# Antibody Fv design against auxin-responsive protein SAUR21-like

Target, auxin-responsive protein SAUR21-like from rosids: MSSKTPKGHLAVYVGEEEEKRYMVPILYLNQPLFLDLLNRAGEEFRYNHPIGCLTIPCSKDAFIDLISQLSEL

Starting Fv, numbered sequentially along each chain: VH: DVQLVESGGGLVQPGGSRKLSCAASGFTFSDSYMHWVRQAPEMGLEWVAYIFPGVDLKYYGDTVKGRFTISRDNPKNTLFLQMTSLRSEDTAMYYCARDNDDDEYSLTGLAYWGQGTSVTVSS VL: NIMLTQSPSSLAVSAGERVTMSCKSTQSLLFIFLNKNILAWYQQKPGQSPKLLIYWASTRHSGVPDRFTGSGSGTDFTLTINSVQPEDLAVYYCHQIGLPQTFGGGTKLEIK

Here is the predicted structure of the unmutated complex.
């Protein structure tokens, strides 16, 4: 069952081989740690406007660590 | 019509505690980002705290982090601010506020404000 | 983290005049994924709660008169009132929506 995107959230697809879907507050995308991850991903990340989703070909562990750090701010 | 009504203010001794409430009506409270913003007498606005809908995420301004806790009771449509270790610089009008309904990303600022409840920290 | 500096701190003008006030940010407020500057302006009349005027730097909130115009991008933002009315006597605040959020120090507008 595809859950609808909560208000103020963005669907983020993460993975180097198989992608997994995460729902994150869109505010996170402007955080330095998040931008650092995107910068390291370089040209391989994809943002789909106007659907409002983001695809990052990074490890799931790296992404989960990032989200954990941002939730602690 | 959206309404936000703060209560629970008053006079408190330094080092004391106080819990503020904000009664909300006229919207789906559980879907809303909620804020506390304060204003010391004859001073500017200071953002205090922010609570996300649907997840247990909370953020605080640097001056209150560790001393204040924002929380919500969705079945009762009520936002709270638990304040502890109060200092004289916490004396302010405390406003409950909500974002704009027509922004799917919740990045449009605070469209709805209560009238505020006054907290005075004095010995 | 992100500081907002408003100028001037106060000003006085005659009714009908044009007023311009500034908000400058220590970091860009452009949210590139939305191509929007996440900056809001508020009006606070004496004894009242703040009222949202402008969001995304230039979008007028519902019910706000046409004379209020927001502009600017990146780090430099302006609120303009094209023909000031007596009821515009207020303090005006800018606000950035990050983690943490911050307000500017305000610009007090008086009518001569």
């Amino acid at each position: 069952m595809s859950s609808k995107t909560p208000k103020g959230h963005l669907a983020v697809y993460v993975g180097e081989e198989e992608e997994k879907r995460y729902m994150v507050p869109i505010l996170y995308l402007n955080q330095p740690l998040f931008l650092d991850l995107l910068n390291r991903a370089g040209e391989e990340f994809r943002y789909n406007h106007p659907i409002g989703c983001l695809t990052i070909p990074c490890s799931k562990d790296a992404f989960i660590d990032l989200i954990s750090q941002l939730s602690e701010l | 019509d959206v309404q936000l009504v703060e209560s629970g203010g008053g006079l408190v001794q330094p080092g004391g505690s106080r819990k503020l409430s904000c009664a909300a009506s006229g919207f789906t409270f559980s879907d809303s980002y909620m804020h506390w913003v304060r204003q010391a007498p004859e001073m500017g606005l200071e953002w205090v705290a922010y609570i996300f809908p649907g997840v247990d995420l909370k953020y605080y301004g640097d001056t209150v982090k560790g001393r204040f806790t924002i929380s919500r009771d969705n079945p009762k449509n009520t936002l709270f601010l638990q304040m502890t270790s109060l200092r004289s610089e916490d004396t302010a009008m405390y406003y409950c506020a909500r974002d704009n309904d027509d922004d799917e990303y919740s990045l449009t600022g605070l469209a709805y404000w209560g009238q505020g409840t006054s907290v005075t920290v004095s010995s | 983290n992100i500081m907002l500096t408003q100028s001037p701190s106060s000003l006085a003008v005659s009714a009908g005049e044009r007023v311009t006030m500034s908000c400058k940010s220590t970091q860009s407020l452009l949210f590139i994924f939305l191509n929007k500057n996440i900056l809001a302006w508020y009006q606070q009349k004496p004894g009242q709660s703040p009222k949202l005027l402008i969001y995304w730097a230039s979008t007028r909130h519902s019910g706000v008169p046409d004379r209020f115009t927001g502009s600017g991008s990146g780090t430099d933002f302006t609120l303009t009132i094209n023909s000031v009315q007596p009821e515009d006597l207020a303090v005006y605040y800018c606000h950035q929506i990050g983690l943490p959020q911050t307000f500017g120090g305000g610009t007090k507008l008086e009518i001569k």

All structures and binding effects were predicted by computer, not measured.

## Heavy CDR2 and the neighbouring loops

When introduced into the starting Fv, the first template, heavy Y59V and Y105F with light L34Q impaired predicted binding. Heavy Tyr59 had hydrogen-bonded to target Tyr28 and the Leu70 backbone, heavy Tyr105 had rested on target Ile26, and light Leu34 had made no steady contact. The variant had no reliable pose, leaving the cause open.

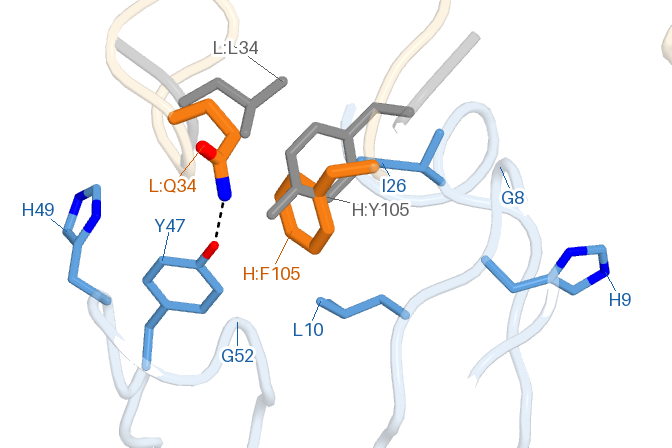
Heavy Y105F and light L34Q near target Gly8, Ile26 and Tyr47, with old side chains gray, new ones orange and target residues blue. These views use one predicted model apiece and draw its polar contacts as dashes; the text goes by what most predictions agree on, which may be fewer bonds.

Predicted affinity after heavy Y33T and E104M with light F31S and L99Y was sharply reduced. Both heavy positions had hydrogen-bonded to the target Gly8 backbone. Light Phe31 had covered target Ile26, Leu29 and Asn30, and light Leu99 had lain against target Leu27, Tyr28 and Gln31. Disturbing so much packing may explain why no convincing complex emerged.

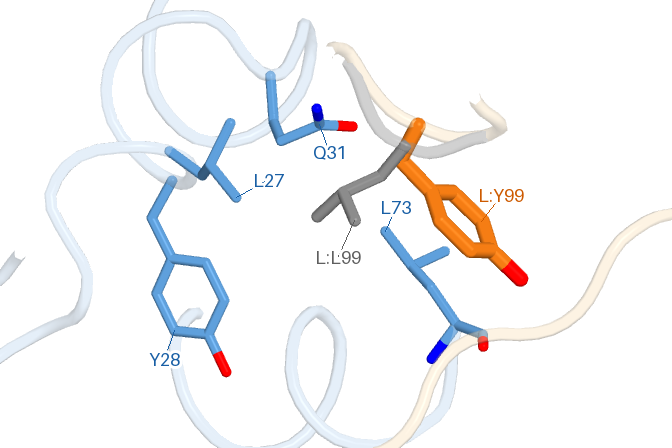
Light L99Y, overlaid on the template's pose, with target Leu27, Tyr28 and Gln31.

With heavy F52L, Y59A and L107S and light F33Y in place, the Fv was predicted to fall far short of the template. Heavy Phe52 had packed against target Pro25, heavy Leu107 against target Leu27, and light Phe33 against target Leu29, Leu38 and Tyr47. The new pose was uncertain, but the smaller heavy-chain side chains plausibly buried less hydrophobic surface.

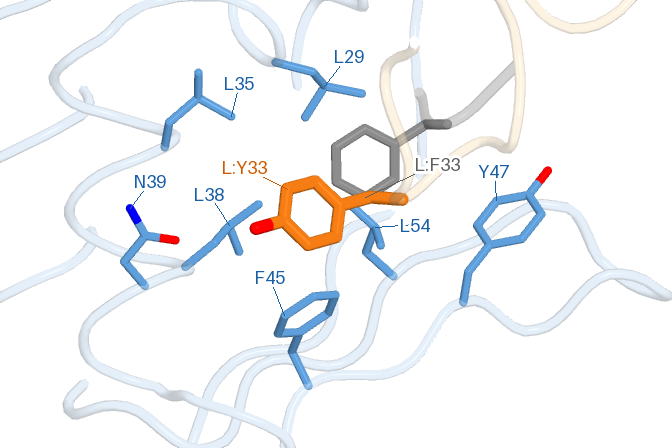
Light F33Y with target Leu29, Leu38 and Tyr47.

For heavy K58L and Y59M with light L30F, predicted binding stayed near the template's. Heavy Met59 gave up the tyrosine's hydrogen bonds but still packed against target Leu73, while heavy Leu57 gained target Tyr28. Heavy Leu58 and light Phe30 only grazed the target. Those hydrogen bonds therefore seemed dispensable here, perhaps because packing remained.

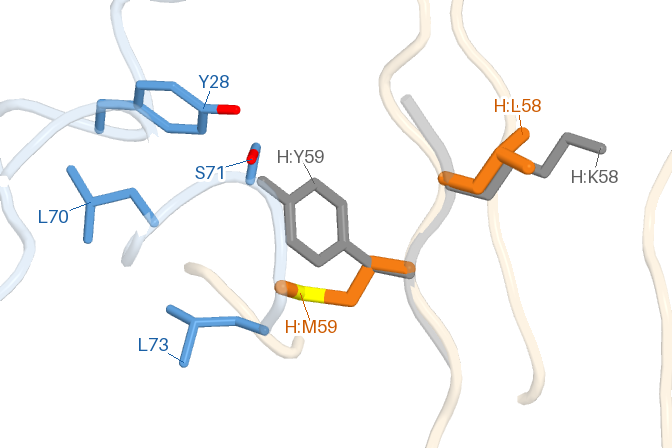
Heavy Y59M and K58L with target Tyr28, Leu70 and Leu73.

## Heavy CDR3 and the light-chain loops

Introducing heavy L57D and E104Y with light L30V had little effect on predicted binding. Heavy Tyr104 kept the backbone hydrogen bond to target Gly8, bonded to the target Thr5 backbone and leaned on target Lys7. Heavy position 57 lost target Ser71, heavy Tyr59 lost target Leu70 and Leu73, and light position 30 remained marginal. Gains and losses may have cancelled.

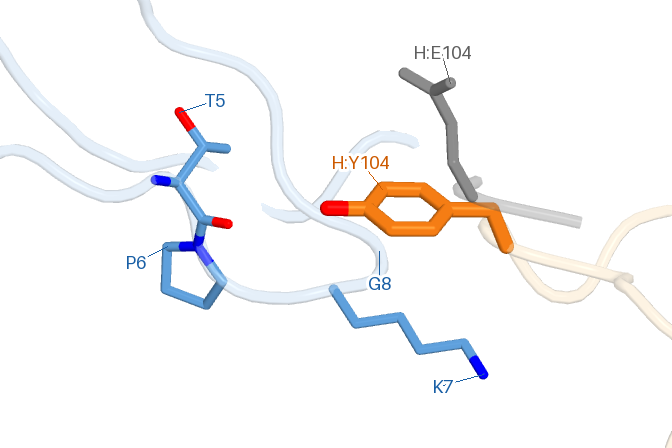
Heavy E104Y with target Thr5, Lys7 and Gly8.

Computed affinity after heavy E104T and Y105R with light I97T dropped steeply, and no dependable pose was found. Arginine put a charge where the heavy Tyr105 ring had met target Ile26, and threonine added polarity where light Ile97 had brushed target Leu27. Either could have suited these hydrophobic residues poorly.

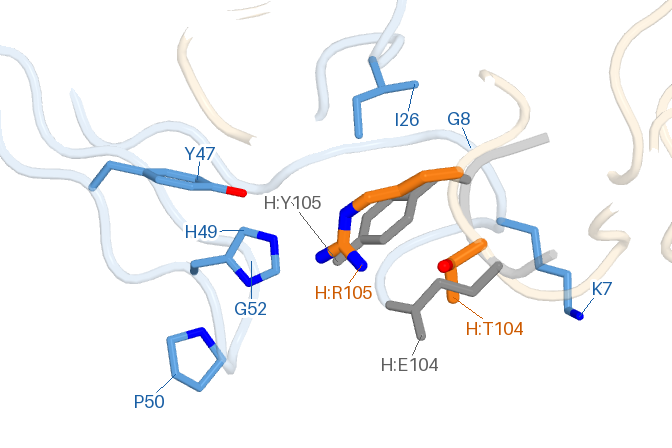
Heavy Y105R and E104T with target Lys7, Gly8 and Ile26.

Carrying heavy L107G with light F33L and I97G, the Fv underperformed the template in prediction. The glycines removed side chains on or near target Leu27, and leucine replaced the ring that had met target Leu29, Leu38 and Tyr47. Lost packing was a reasonable inference, although the variant could not be placed confidently.

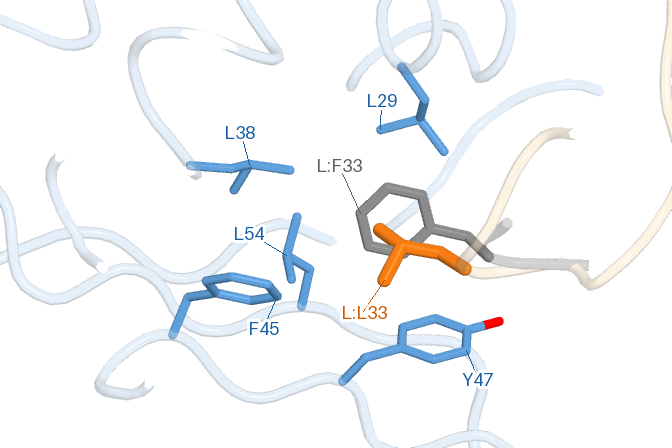
Light F33L with target Leu29, Leu38 and Tyr47.

For light F33Y, I38L and G98N, modelled binding persisted essentially unchanged. Light Tyr33 kept target Leu29 but exchanged target Leu38 and Tyr47 for Ile26 and His49. Light Asn98 added a hydrogen bond to target Asn30, light Leu38 made only glancing contacts, and light Leu99 lost target Gln31. F33Y was thus tolerable, despite its earlier appearance in a poor variant.

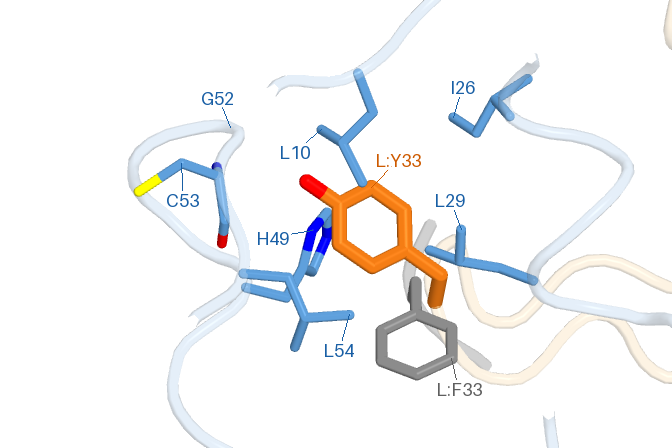
Light F33Y with target Ile26, Leu29 and His49.

## Around target Lys7 and Gly8

On its own, heavy N100Q had no appreciable effect on predicted binding. The asparagine had only skimmed target Lys7, and the glutamine made no steady contact. Heavy Asp31 and Tyr33 picked up target Lys7 while heavy Phe52 and Leu57 lost target Pro25 and Ser71, a rearrangement without net benefit.

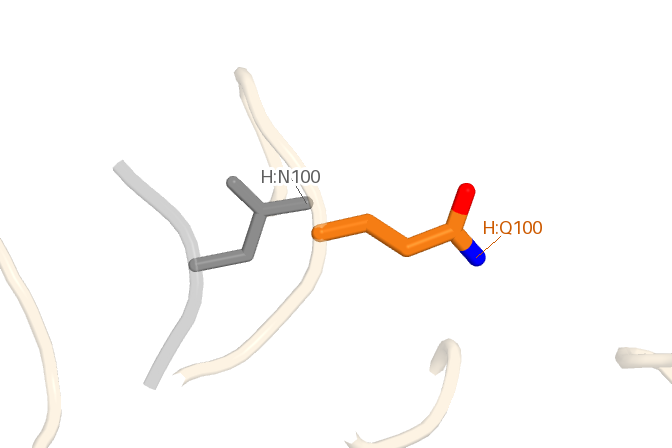
Heavy N100Q, with no target residue close enough to be drawn.

Predicted affinity after heavy E104S was about the same. Serine preserved the hydrogen bond to target Gly8, which joined the two backbones and so did not need the glutamate side chain.

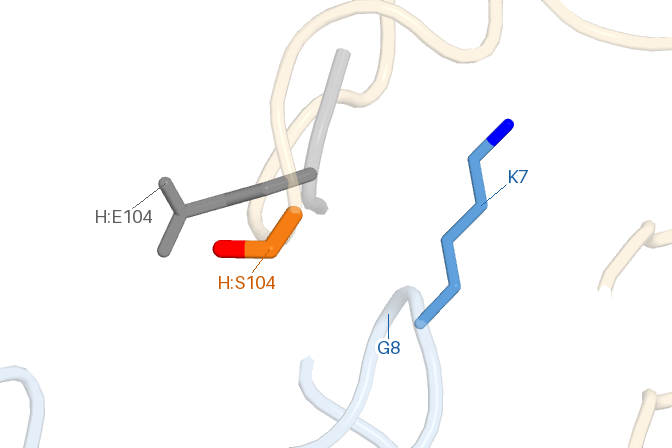
Heavy E104S with target Lys7 and Gly8.

With heavy L57V, D99Y and D101Y, the Fv was predicted to trail the template badly. Heavy Leu57 had packed against target Ser71, heavy Asp99 had formed a salt bridge with target Lys7, and heavy Asp101 had lacked a steady partner. Without a trustworthy pose, the mutations' effects could not be separated.

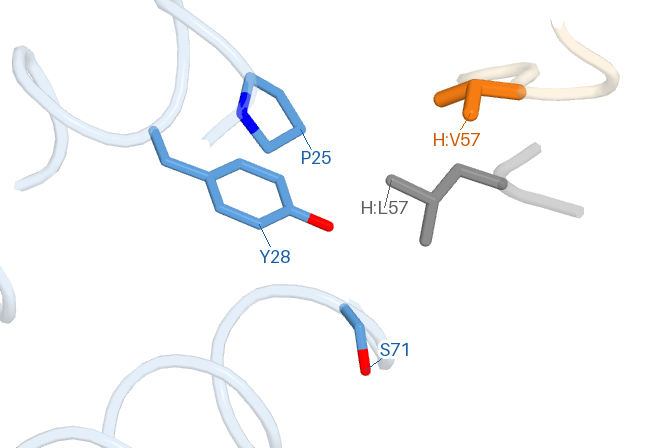
Heavy L57V with target Pro25, Tyr28 and Ser71.

For heavy F52Y with light F33L and Q101L, predicted binding deteriorated, and the pose was again doubtful. Heavy position 52 gained a hydroxyl on the ring that had met target Pro25, while light Gln101 had made no steady contact. Both variants with light F33L had now fared worse, suggesting, without isolating, a preference for an aromatic residue near target Leu29.

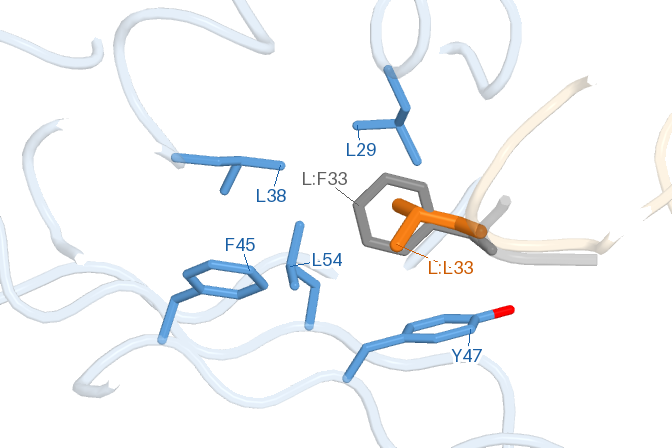
Light F33L with target Leu29, Leu38 and Tyr47.

Introduced alone, heavy D99W severely impaired predicted binding and left no credible pose. It removed the salt bridge to target Lys7 and inserted a large, rigid ring. As heavy D99Y had also appeared in a very poor variant, aromatic bulk may have been hard to accommodate there.

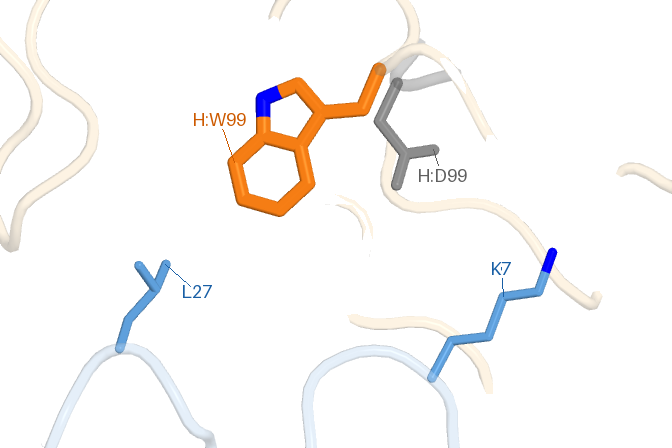
Heavy D99W with target Lys7 and Leu27.

Predicted affinity after heavy Y33F improved, and this variant became the template. Without its hydroxyl, the ring lost its hydrogen bond to the target Gly8 backbone but packed against both Lys7 and Gly8. Heavy Asp31 gained a backbone hydrogen bond to target Lys7, heavy Phe52 moved from target Pro25 to Gly8 and His9, and heavy Leu57 and Tyr59 lost their links to target Ser71 and Leu70. Similar shifts had accompanied neutral variants, so the gain may have come from no longer burying a polar hydroxyl.

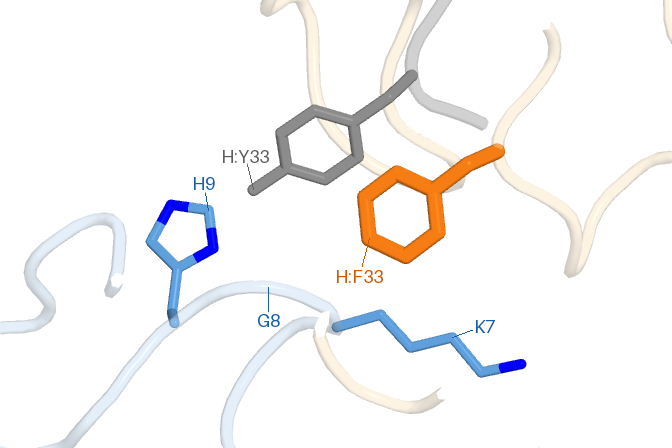
Heavy Y33F with target Lys7, Gly8 and His9.

## The CDR3 loops and light CDR1

With heavy E104P and T108G and light F33Y in place, the Fv outperformed the template in prediction and replaced it. Heavy Pro104 lost the packing on target Lys7 and the backbone bond to Gly8, and heavy position 108 still made no steady contact. Light Tyr33 merely brushed target Leu29, giving up broader packing and a backbone bond to target Tyr47. Heavy Phe52, Leu57 and Tyr59 regained target Pro25, Ser71 and Leu70, respectively. The mutated residues' own contacts did not explain the gain; proline and glycine may have reshaped heavy CDR3.

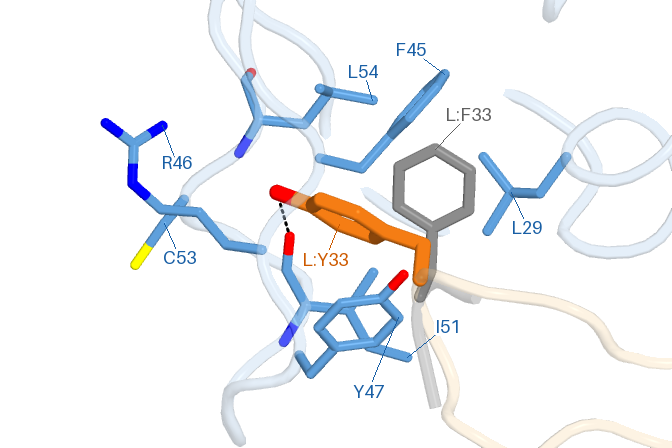
Light F33Y with target Leu29, Tyr47 and Leu54.

For heavy L107I with light F31L, G98N and P100L, predicted binding improved, and all were carried forward. Heavy Ile107 stayed against target Leu27, whereas light Leu31 kept target Asn30 but lost Leu27. Light Asn98 hydrogen-bonded to target Gln31, and light Leu100 grazed target Leu73. Some neighbouring contacts lapsed, including the light Ser28 backbone bond to target Asn30. The new amide suited this polar patch, but G98N had also appeared in a neutral variant and could not be credited alone.

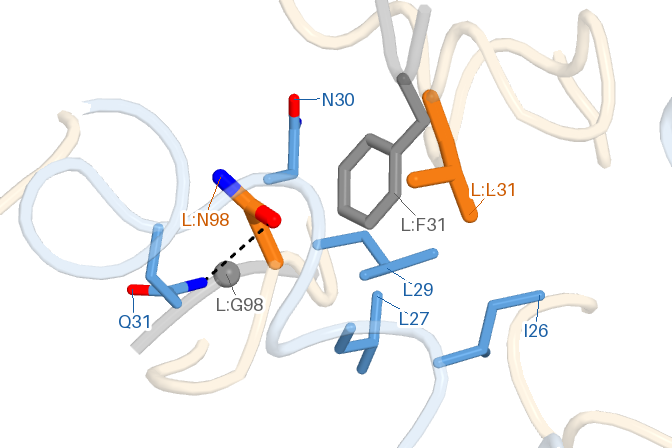
Light F31L and G98N with target Leu27, Asn30 and Gln31.

When added to this template, heavy S106G with light I38L and I97L improved predicted binding and were retained. Light position 38 went from skimming target Leu27 to packing against it, light position 97 stayed at its fringe, and heavy Gly106 just reached target Lys7. Light Ser28 and Asn98 gained backbone hydrogen bonds to target Asn30 and Gln31, respectively. Together, the mutations may have tightened the fit around target Leu27.

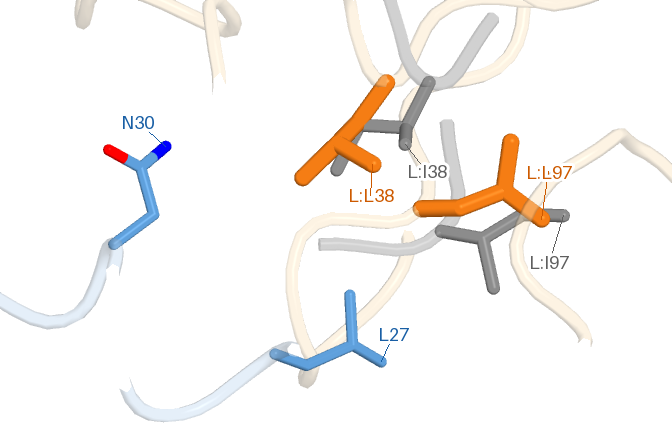
Light I38L and I97L with target Leu27 and Asn30.

Predicted affinity after heavy D99R was roughly unchanged, and the template stood. Arginine gave up the salt bridge to target Lys7 and only grazed target Leu27. Heavy Asp31 and light Ser28 lost their backbone bonds, and light Leu38 its packing. The contacts did not explain this tolerance. The salt bridge appeared optional in this template, suggesting that ring bulk had mattered in the earlier D99W variant.

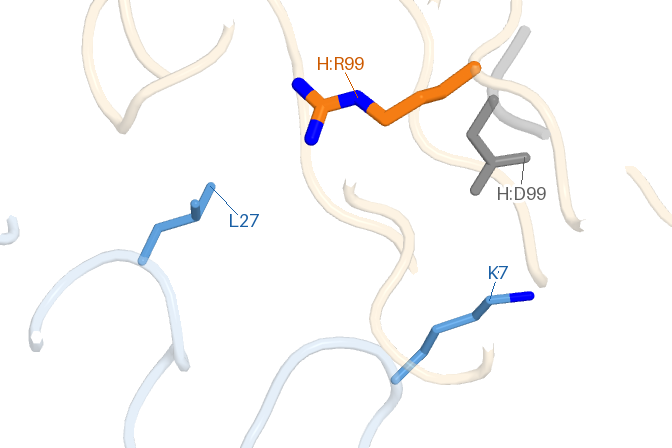
Heavy D99R with target Lys7 and Leu27.

## The assembled interface

The best design carried heavy Y33F, E104P, S106G, L107I and T108G with light F31L, F33Y, I38L, I97L, G98N and P100L. It was predicted to bind far better than the starting Fv, with a confidently modelled interface.

Final Fv: VH: DVQLVESGGGLVQPGGSRKLSCAASGFTFSDSFMHWVRQAPEMGLEWVAYIFPGVDLKYYGDTVKGRFTISRDNPKNTLFLQMTSLRSEDTAMYYCARDNDDDPYGIGGLAYWGQGTSVTVSS VL: NIMLTQSPSSLAVSAGERVTMSCKSTQSLLLIYLNKNLLAWYQQKPGQSPKLLIYWASTRHSGVPDRFTGSGSGTDFTLTINSVQPEDLAVYYCHQLNLLQTFGGGTKLEIK

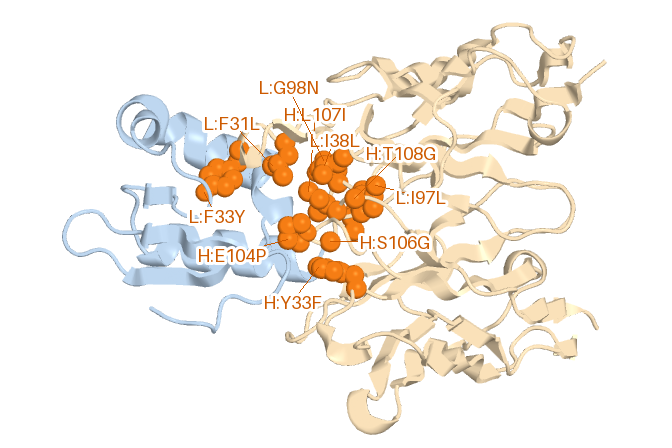
The final complex, target pale blue and binder pale orange, with side chains that differ from the start as orange spheres.

## What the target asked of a binder

The predictions favored hydrophobic cover for target Ile26 to Leu29. Heavy Ile107 and light Leu38 and Leu99 surrounded target Leu27. Heavy Tyr105 and light Leu31 and Leu34 met target Ile26, while the aromatic light Tyr33 reached target Leu10, Leu29 and Ile51 in the final model. Beside this patch, the amide of light Asn98 hydrogen-bonded to target Asn30 and Gln31.

At target Lys7, the predictions favored phenylalanine over tyrosine at heavy position 33, the only improvement traced to a single mutation. Heavy Asp99 supplied a salt bridge there, although arginine was tolerated, and heavy position 104 accepted varied side chains. Heavy Phe52 covered target His9 and Pro25, and heavy Leu57 and Tyr59 held the target's C-terminal end, where a long side chain at position 59 seemed more important than its hydrogen bonds.

The clearest thing to avoid was a bulky aromatic at heavy position 99. Weaker evidence, from combined mutations only, argued against small or polar residues at heavy 107 and light 31 and 97, short side chains at heavy 59, replacing heavy Phe52 or Tyr105, and losing the ring at light 33.